The target is a bacterial ToxN/AbiQ family toxin from a type III toxin-antitoxin system: MRTIKLEIRCHQERTISCPTFVGHFYIWSNLLKLEFFTVSDTYIQFLKKIDSKTPNNYAMGKPFVGVLFSIGEINYIAPLTSAKDKHKSIKNSNPAAFKIYDESDTSVEPKLISVVQLNNMIPVNNIVINKFDISIYDSKYQSLINKEINYIRTHSTLLISKANTLYDIVINKKVPALVNISCNFKDLEHGLSSYIPPA

The starting design is an 84-residue minibinder: NDDDDPFSPKNFAEIDKALAKNLKIAVAQATEANKIAQEELKKTGDAEKSLEEAEAKVRQIFKDLGVSEGEHAKLRVYVEDDDQ

Here is the predicted structure of the unmutated complex.
């Protein structure tokens, strides 16, 4: 006699990333996926007219730095912010944010250093983004950026899964609390398709 | 004032409450779907088809409710044979 069993348990925690191997697969296009970029101010101002939740470029006196990835055929960039105490309580089940930890010293517990704000992710193409040049910054800042990049690449499956989950929730209005804090991804995609950069 | 901050403690609590509620609903609906699949298996004897349909329905229930399969919602639907 055969029976159908349903089990619910925590098992989906493995993210498979070999930075050298996986990184080569993620940069098939001319865009360096899972690396840091900035976005042209003209494009940001254009998107803000469509959705005020579009990230601010100069809120801290400089362009925001974001992580580039794909959802289906569309490239997205999500802003990166320094971790604050309020971010420590973000649960892994919350798709609006991806927490970045410093895992460089395996003898200590990883410390939360940054957050990718997936709720503010925006669609982009290669015309409106610029690669973030870490080489012009001091060695301590370069070390921080490298820790963040390494964590993202090691845990890239979770980042992509959260982004796709949030996208689906917002597009289909499945969870109002998440929709209310997130960009209107479809409206912004329409904006990108009609965007004409200045000459 | 944190009312406009998407990552305020208030917004985290609201999001967590909504996802927890939807998880409870998803578990209840998946349990019912599994019972229906067991009844179908008894009628048809076709374990492969019943399993495929049960797994698809359970995963769709969770997806429709916007509940992550990440930390606490990993699902396993399988056939168990009785020892004879």
């Amino acid at each position: 006699m055969r029976t159908i069993k349903l089990e619910i348990r925590c098992h989906q925690e493995r993210t498979i990333s070999c930075p050298t191997f996986v990184g080569h697969f993620y940069i098939w296009s001319n865009l360096l996926k899972l690396e840091f970029f900035t976005v042209s101010d003209t494009y940001i101002q254009f998107l803000k007219k469509i959705d005020s939740k579009t990230p601010n470029n100069y809120a801290m006196g400089k362009p925001f730095v974001g992580v580039l990835f794909s959802i289906g055929e569309i490239n997205y960039i999500a802003p990166l912010t320094s971790a604050k105490d309020k971010h420590k309580s973000i649960k892994n089940s919350n798709p609006a944010a991806f927490k970045i930890y410093d895992e460089s010293d395996t003898s200590v517990e990883p410390k939360l250093i940054s957050v990718v704000q997936l709720n503010n992710m925006i669609p982009v193409n290669n015309i409106v983004i610029n690669k973030f040049d870490i080489s012009i910054y001091d060695s301590k800042y370069q070390s921080l950026i490298n820790k963040e990049i390494n964590y993202i690449r090691t845990h890239s499956t979770l980042l992509i899964s959260k982004a796709n989950t949030l996208y689906d929730i917002v597009i289909n209005k499945k969870v109002p609390a998440l929709v209310n804090i997130s960009c209107n991804f479809k409206d912004l995609e329409h904006g990108l398709s009609s965007y004409i950069p200045p000459a | 004032n944190d009312d406009d901050d998407p990552f305020s403690p208030k917004n985290f609590a609201e999001i967590d409450k909504a996802l927890a509620k939807n998880l409870k609903i998803a578990v209840a609906q998946a349990t019912e779907a599994n019972k229906i699949a067991q009844e179908e298996l008894k009628k048809t004897g076709d374990a492969e088809k019943s399993l495929e349909e049960a797994e698809a329905k359970v995963r769709q229930i969770f997806k429709d409710l916007g509940v992550s399969e990440g930390e606490h919602a990993k699902l396993r639907v399988y056939v168990e044979d009785d020892d004879q």

The site has two main parts. The binder's strand pairs with the target's N-terminal strand, along target M1 to R9. Its opening loop and first helix cover a surface that includes target H87, I90, A96, V175 and L178. All structures and binding effects here are inferred by computation, not observed in experiments. Each candidate is compared with the parent, the best design so far.

Problem: What happens when the binder takes the swaps L41D and D64E?

Solution: The pair is computed to be neutral, and the parent stays. In the first helix, L41 rests against target R2, T3 and I4, while the shorter aspartate keeps only I4, apparently at little cost. In the second helix, either acid at position 64 just grazes target K174.

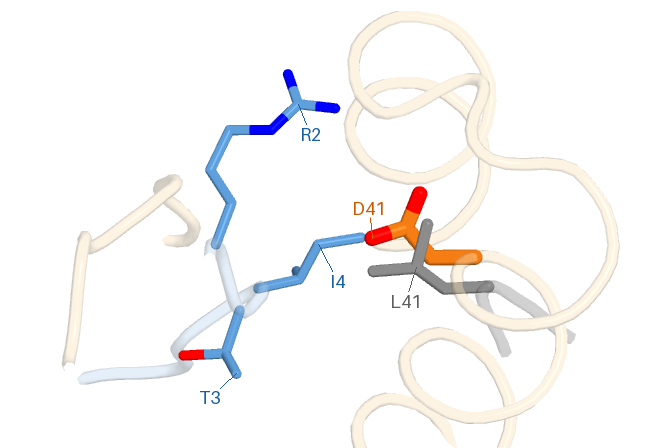
L41D beside target R2, T3 and I4, with the old side chain gray, the new one orange and target residues blue. Dashes in these pictures mark polar contacts in a single prediction; a bond that most other predictions lack is treated as absent in the text.

Problem: How do K74H and D81R affect the design?

Solution: Affinity is expected to stay about level, so neither is kept. Position 74, in the third helix, hydrogen-bonds to target R9 backbone to backbone, which histidine does as readily as lysine. On the binder's strand, D81 lies against target R2, whereas arginine only brushes target M1 and R2.

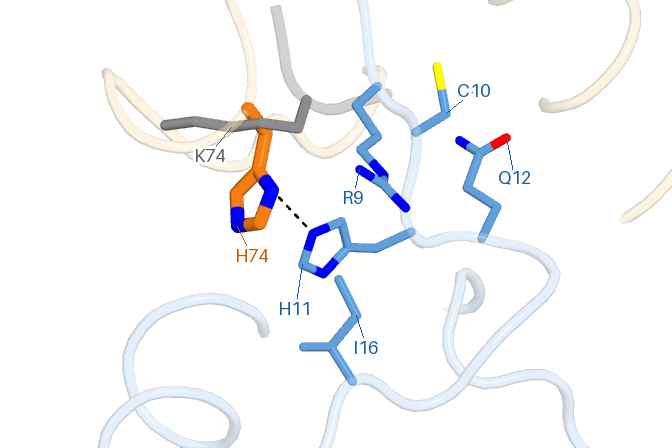
K74H with target R9, C10 and H11.

Problem: What follows from L19K together with E69N?

Solution: Binding is predicted to weaken greatly, and the parent stands. The candidate cannot be placed reliably on the target, so its contacts are unknown. In the parent, first-helix L19 meets target V175, while third-helix E69 has no lasting partner. Putting a charge against a nonpolar patch is a plausible cause, though the swaps are not separated.

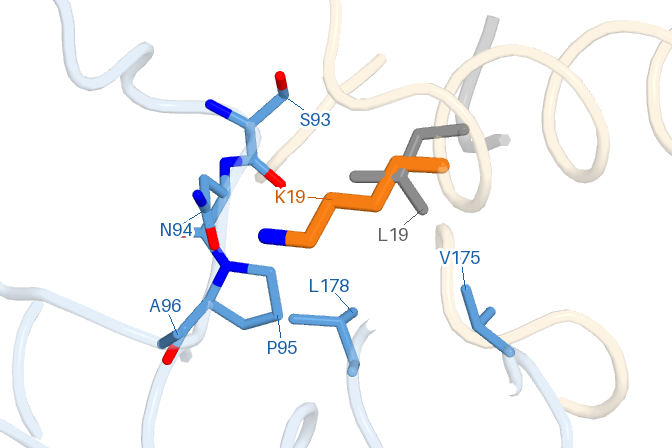
L19K laid onto the parent's pose, near target P95, V175 and L178.

Problem: How does the binder fare with S50M and D64Y in its second helix?

Solution: This candidate is computed to be unfavorable and is dropped. The parent's S50 and D64 make only glancing contact with target I4 and K174, respectively. Both replacements are bulkier and less polar, but with no dependable pose for the candidate, contacts cannot explain the loss.

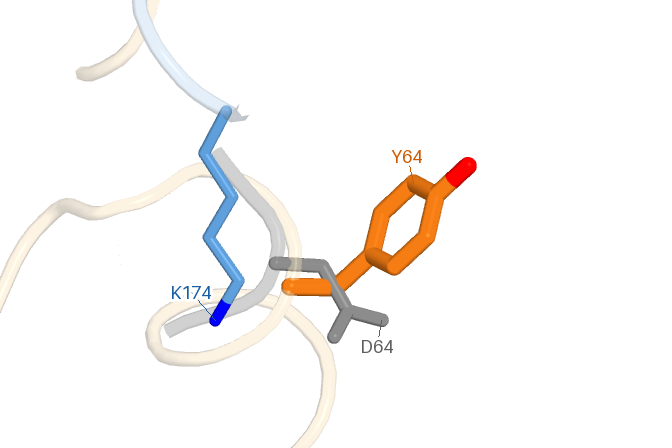
D64Y next to target K174.

Problem: What do Q38N and L75Y do?

Solution: The modelled interface improves, and both swaps pass into the new parent. In the first helix, N38 retains glutamine's contact with target T3 and its hydrogen bond to the backbone of target I4, and now also packs against I4. On the strand, Y75 reaches target L6 as well as I8, which leucine already touches. Binder A54 gains contact with target I4, although binder N34 loses its hydrogen bond there. A shorter amide and a broader ring may together fit the target strand more snugly.

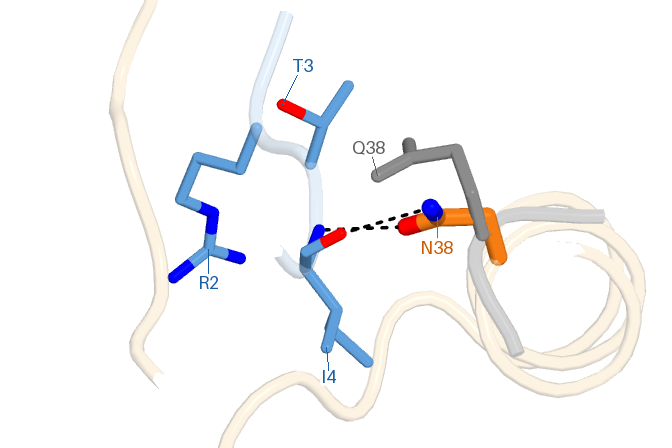
Q38N alongside target R2, T3 and I4.

Problem: What is the effect of F12L and T31N in the first helix?

Solution: Together they are expected to enhance affinity, and both are carried forward. F12 contacts target I90, while L12 contacts both S89 and I90. Binder F7 also regains a contact with target I90 that the preceding swaps removed, so the smaller leucine may leave it more room. Position 31 skims target L6 before and after, and its share of the gain is unknown.

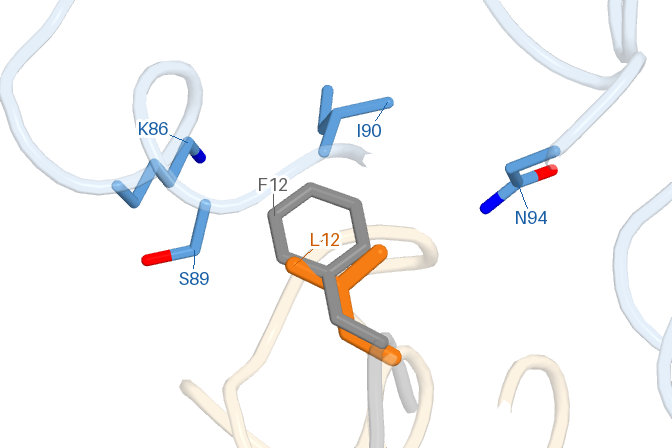
F12L with target K86, S89 and I90.

Problem: How does a candidate with L19I and E55K compare?

Solution: Predicted binding is essentially unchanged, and the parent remains. Isoleucine leans on target S93 instead of leucine's partners, V175 and L178. Those particular contacts therefore seem dispensable when the side chain keeps its size and nonpolar character. Second-helix position 55 has no stable target contact with either charge.

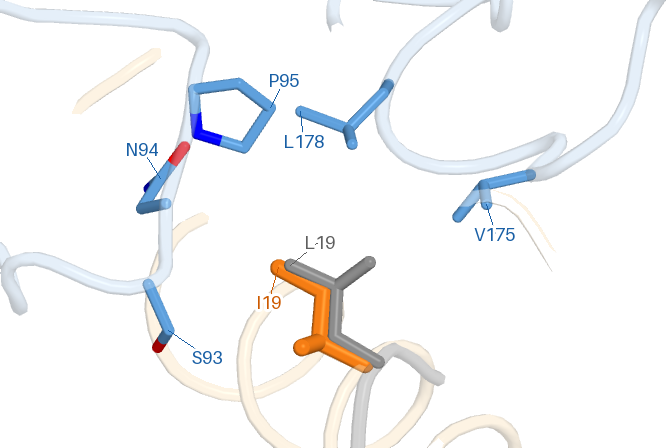
L19I among target S93, V175 and L178.

Problem: What if E55K is paired with E80K?

Solution: The modelled interface holds about even, and neither swap is adopted. On the strand, E80 shares a backbone hydrogen bond with target T3 and lies against target K5. Lysine loses both and sits near the like charge of target R9, while position 55 still has no partner. The contacts do not explain why this costs so little.

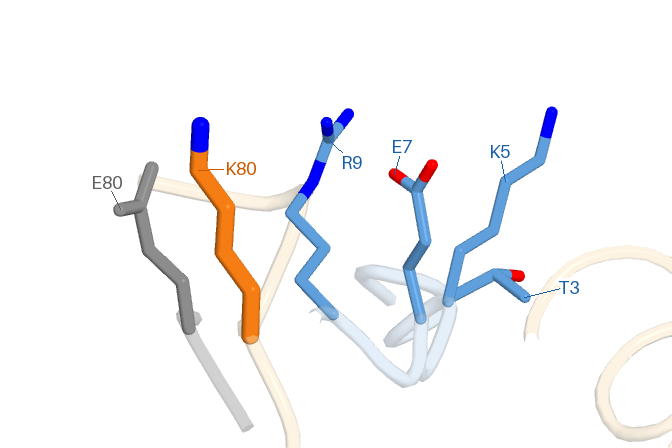
E80K with target T3, K5 and R9.

Problem: What comes of F7D and R76M?

Solution: The pair is expected to reduce affinity sharply and is discarded. In the opening loop, F7 nestles among target H87, I90, A96, A97 and Q117. Aspartate trades that broad contact for a touch on target K86 and a hydrogen bond to H87. On the strand, M76 loses arginine's salt bridge and backbone hydrogen bond with target E7. Both parts of the site suffer, so neither swap can take all the blame.

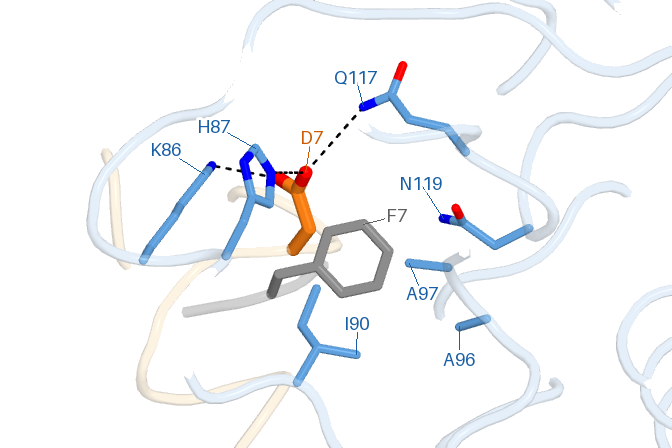
F7D amid target K86, H87, I90, A96, A97 and Q117.

Problem: How do D16A and L19E, both in the first helix, play out?

Solution: The modelled interface deteriorates, so the parent is retained. D16 rests on target K91, which alanine scarcely reaches. E19 hydrogen-bonds to target S93 in place of leucine's packing against V175 and L178, and binder F7 loses target H87 and Q117. The new bond may be poor compensation for a charge near nonpolar groups and looser packing nearby.

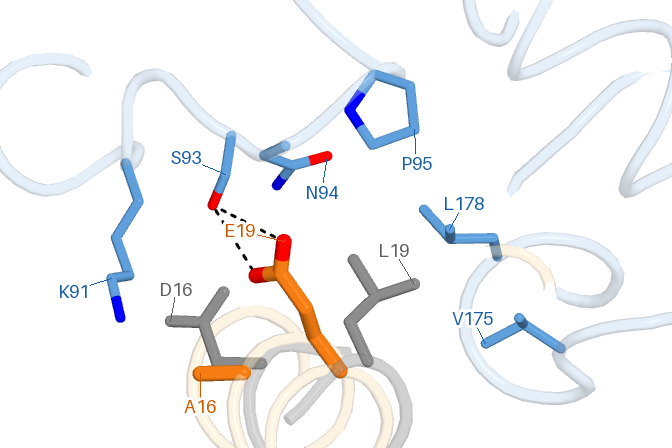
L19E and D16A with target K91, S93, V175 and L178.

Problem: What do the strand swaps R76K and Y78W bring?

Solution: They are computed to make little difference and are left behind. K76 keeps the backbone hydrogen bond to target E7 but gives up the salt bridge. W78, like tyrosine, bonds to the backbone of target K5 and covers K5 and E7. This suggests that backbone pairing matters more here than the salt bridge.

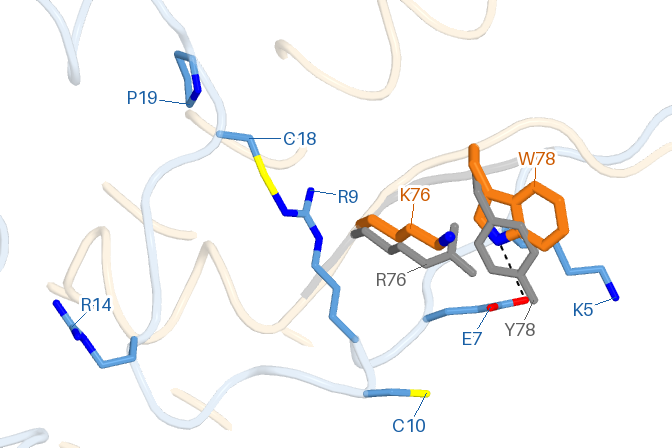
R76K and Y78W with target K5, E7 and R9.

Problem: Where do L19F and R59Q leave the design?

Solution: They are predicted to weaken binding, and the parent stays. F19 keeps target L178 but exchanges V175 for P95 and I169. Neither residue at second-helix position 59 holds a target contact. The ring may be too bulky for this spot despite its new neighbors, although R59Q could also act through the binder's fold.

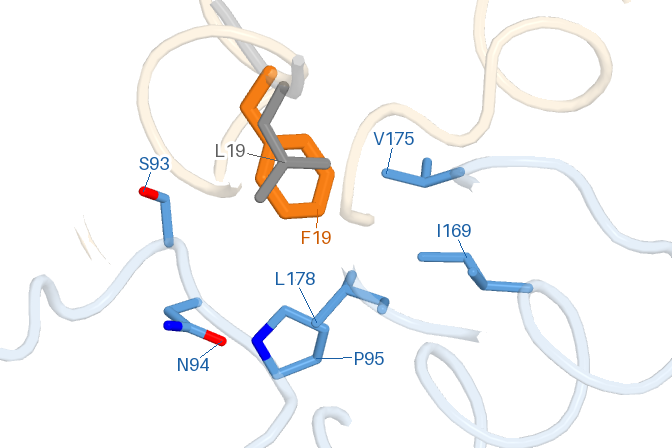
L19F among target P95, I169, V175 and L178.

Problem: What results from A47L with V77D?

Solution: Affinity is expected to fall, and both are set aside. Second-helix position 47 grazes target R2 either way. On the strand, V77 lightly touches target I4, K5 and L6, whereas aspartate finds no steady partner. The binder shifts, its K74 losing the backbone bond to target R9 and its Y75 leaving target L6 and I8. Aspartate generally suits strands less well than valine, which may unsettle the pairing.

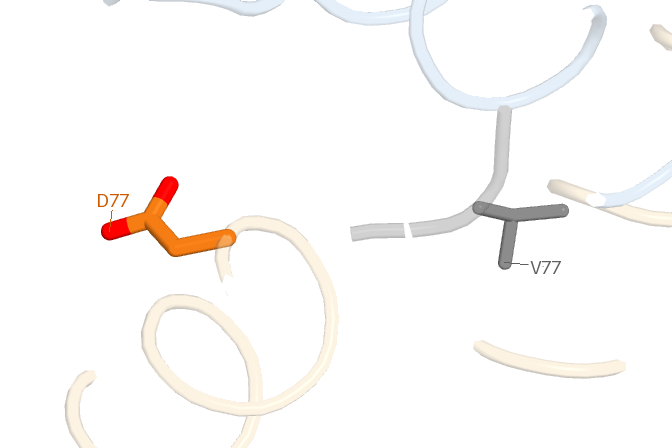
V77D, with the parent binder laid onto the candidate's pose.

Problem: How does the design respond to N11L and S68T?

Solution: The combination is computed to be unfavorable and is not kept. In the first helix, L11 packs against target I181, which asparagine hardly touches. Loop position 68 moves from target T165 to S161 and K162. The whole pose shifts, parting binder F7, I15 and L19 from target Q117, A177 and L178, respectively. These losses may outweigh the gains, which include hydrogen bonds from binder D5 to target K86 and H87.

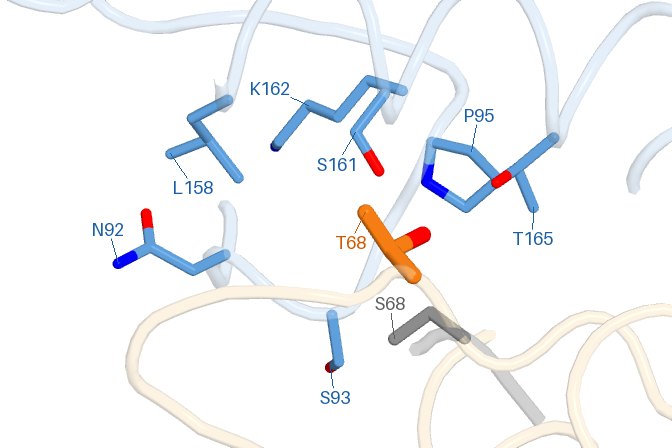
S68T near target S161, K162 and T165.

Problem: What happens with L19W and R76E?

Solution: Predicted binding weakens, leaving the parent in place. W19 contacts target S93 rather than V175 and L178. Isoleucine does the same without evident penalty, so any cost here more likely reflects tryptophan's bulk. E76 keeps its backbone bond to target E7 but replaces the salt bridge with two neighboring negative charges. Either swap could contribute.

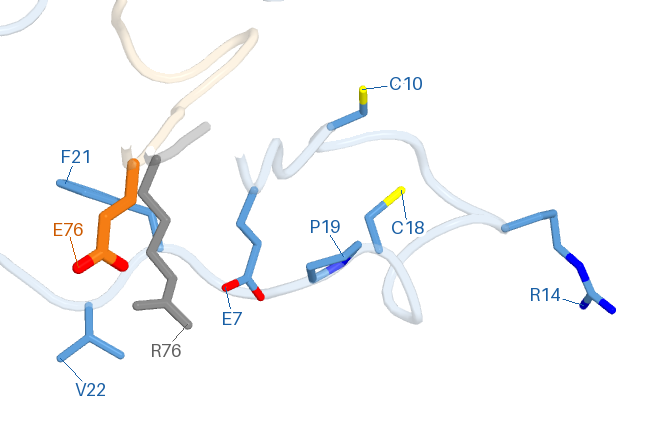
R76E with target E7, C10 and R14.

Problem: What do two prolines, D5P and E71P, change?

Solution: Expected affinity hardly moves, and the parent continues. In the opening loop, P5 forfeits aspartate's salt bridge to target K86. In the third helix, position 71 moves from target S93 to S161 and K162. Gains elsewhere, such as binder V27 against target I8, may balance the losses.

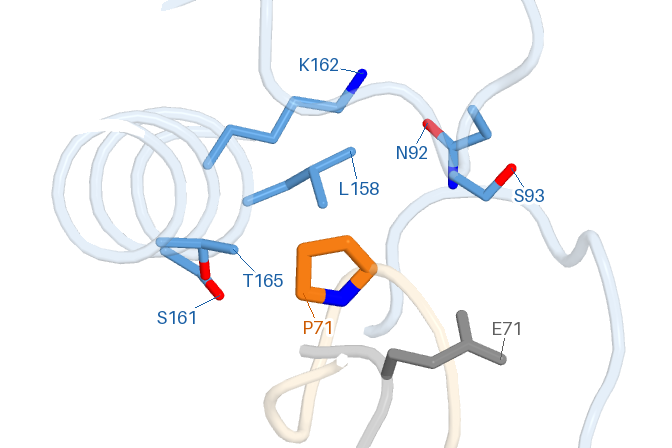
E71P with target S93, S161 and K162.

Problem: How does E55K fare alongside G70E?

Solution: The pair is predicted to strengthen binding, and this candidate becomes the parent. Third-helix G70 has no side chain and only skims target S161. Glutamate reaches across to lie against target L158 and hydrogen-bond to S161, a plausible source of the gain. K55 again has no steady target contact, as in two neutral candidates, but neither swap is tested alone.

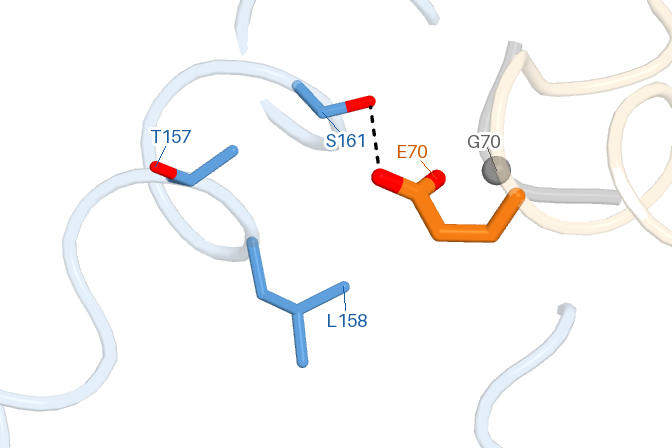
G70E beside target T157, L158 and S161.

Problem: What is the outcome of L41K and D82N?

Solution: The modelled interface deteriorates, and the swaps are dropped. K41 replaces leucine's packing on target R2 and I4 with a hydrogen bond to the R2 backbone. Loop position 82 keeps its backbone bond to target M1, while binder E70 loses its bond to target S161. Since aspartate appears tolerated at 41, lysine's length or its positive charge near target R2 is a likelier problem than polarity, though D82N may contribute.

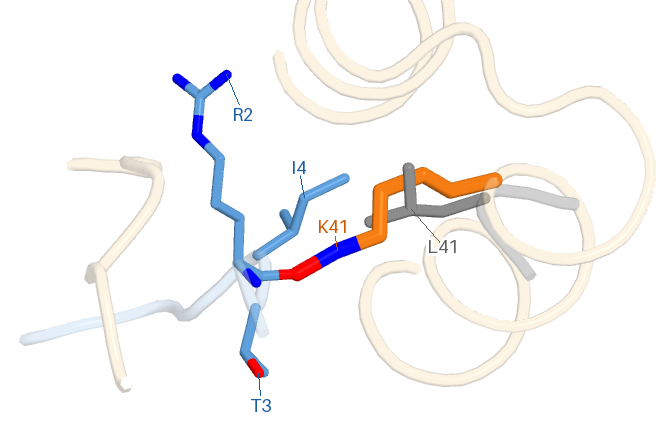
L41K with target R2, T3 and I4.

The best design overall carries F12L, T31N, Q38N, E55K, G70E and L75Y, and is predicted to bind far better than the start: NDDDDPFSPKNLAEIDKALAKNLKIAVAQANEANKIANEELKKTGDAEKSLEEAKAKVRQIFKDLGVSEEEHAKYRVYVEDDDQ

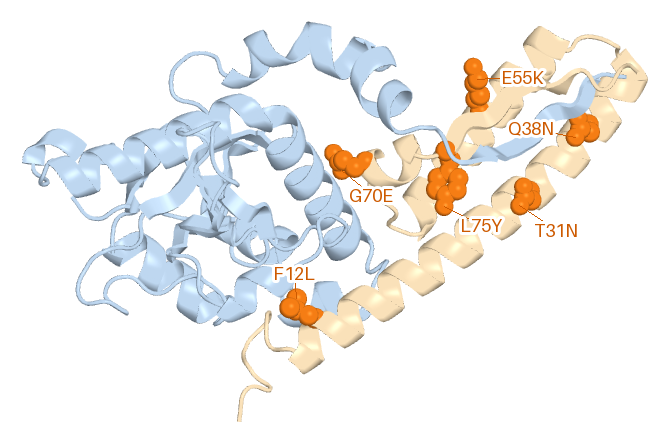
The whole final complex, with the target pale blue, the binder pale orange and side chains that differ from the start as orange spheres.

The predictions favor a binder that pairs with the target's N-terminal strand through the backbones of binder positions 74, 76, 78, 80 and 82. Several of those side chains can vary. Around them, the favored design has a strand-friendly valine at 77, an aromatic ring at 78 over target K5 and E7, and the jointly introduced Y75 and N38, covering target L6 and I8 and target T3 and I4, respectively.

Across the other surface, the models favor an aromatic binder F7 among target H87, I90 and A96, nonpolar side chains at binder 12 and 15, and a medium-sized aliphatic residue, leucine or isoleucine, at 19. Glutamate at binder 70 extends the interface to target L158 and S161.

Because the swaps come in pairs, the cautions are inferences. The predictions argue against charges or large rings at binder 19, aspartate at 7 or 77, an acid at 76 facing target E7, and lysine at 41 beside target R2.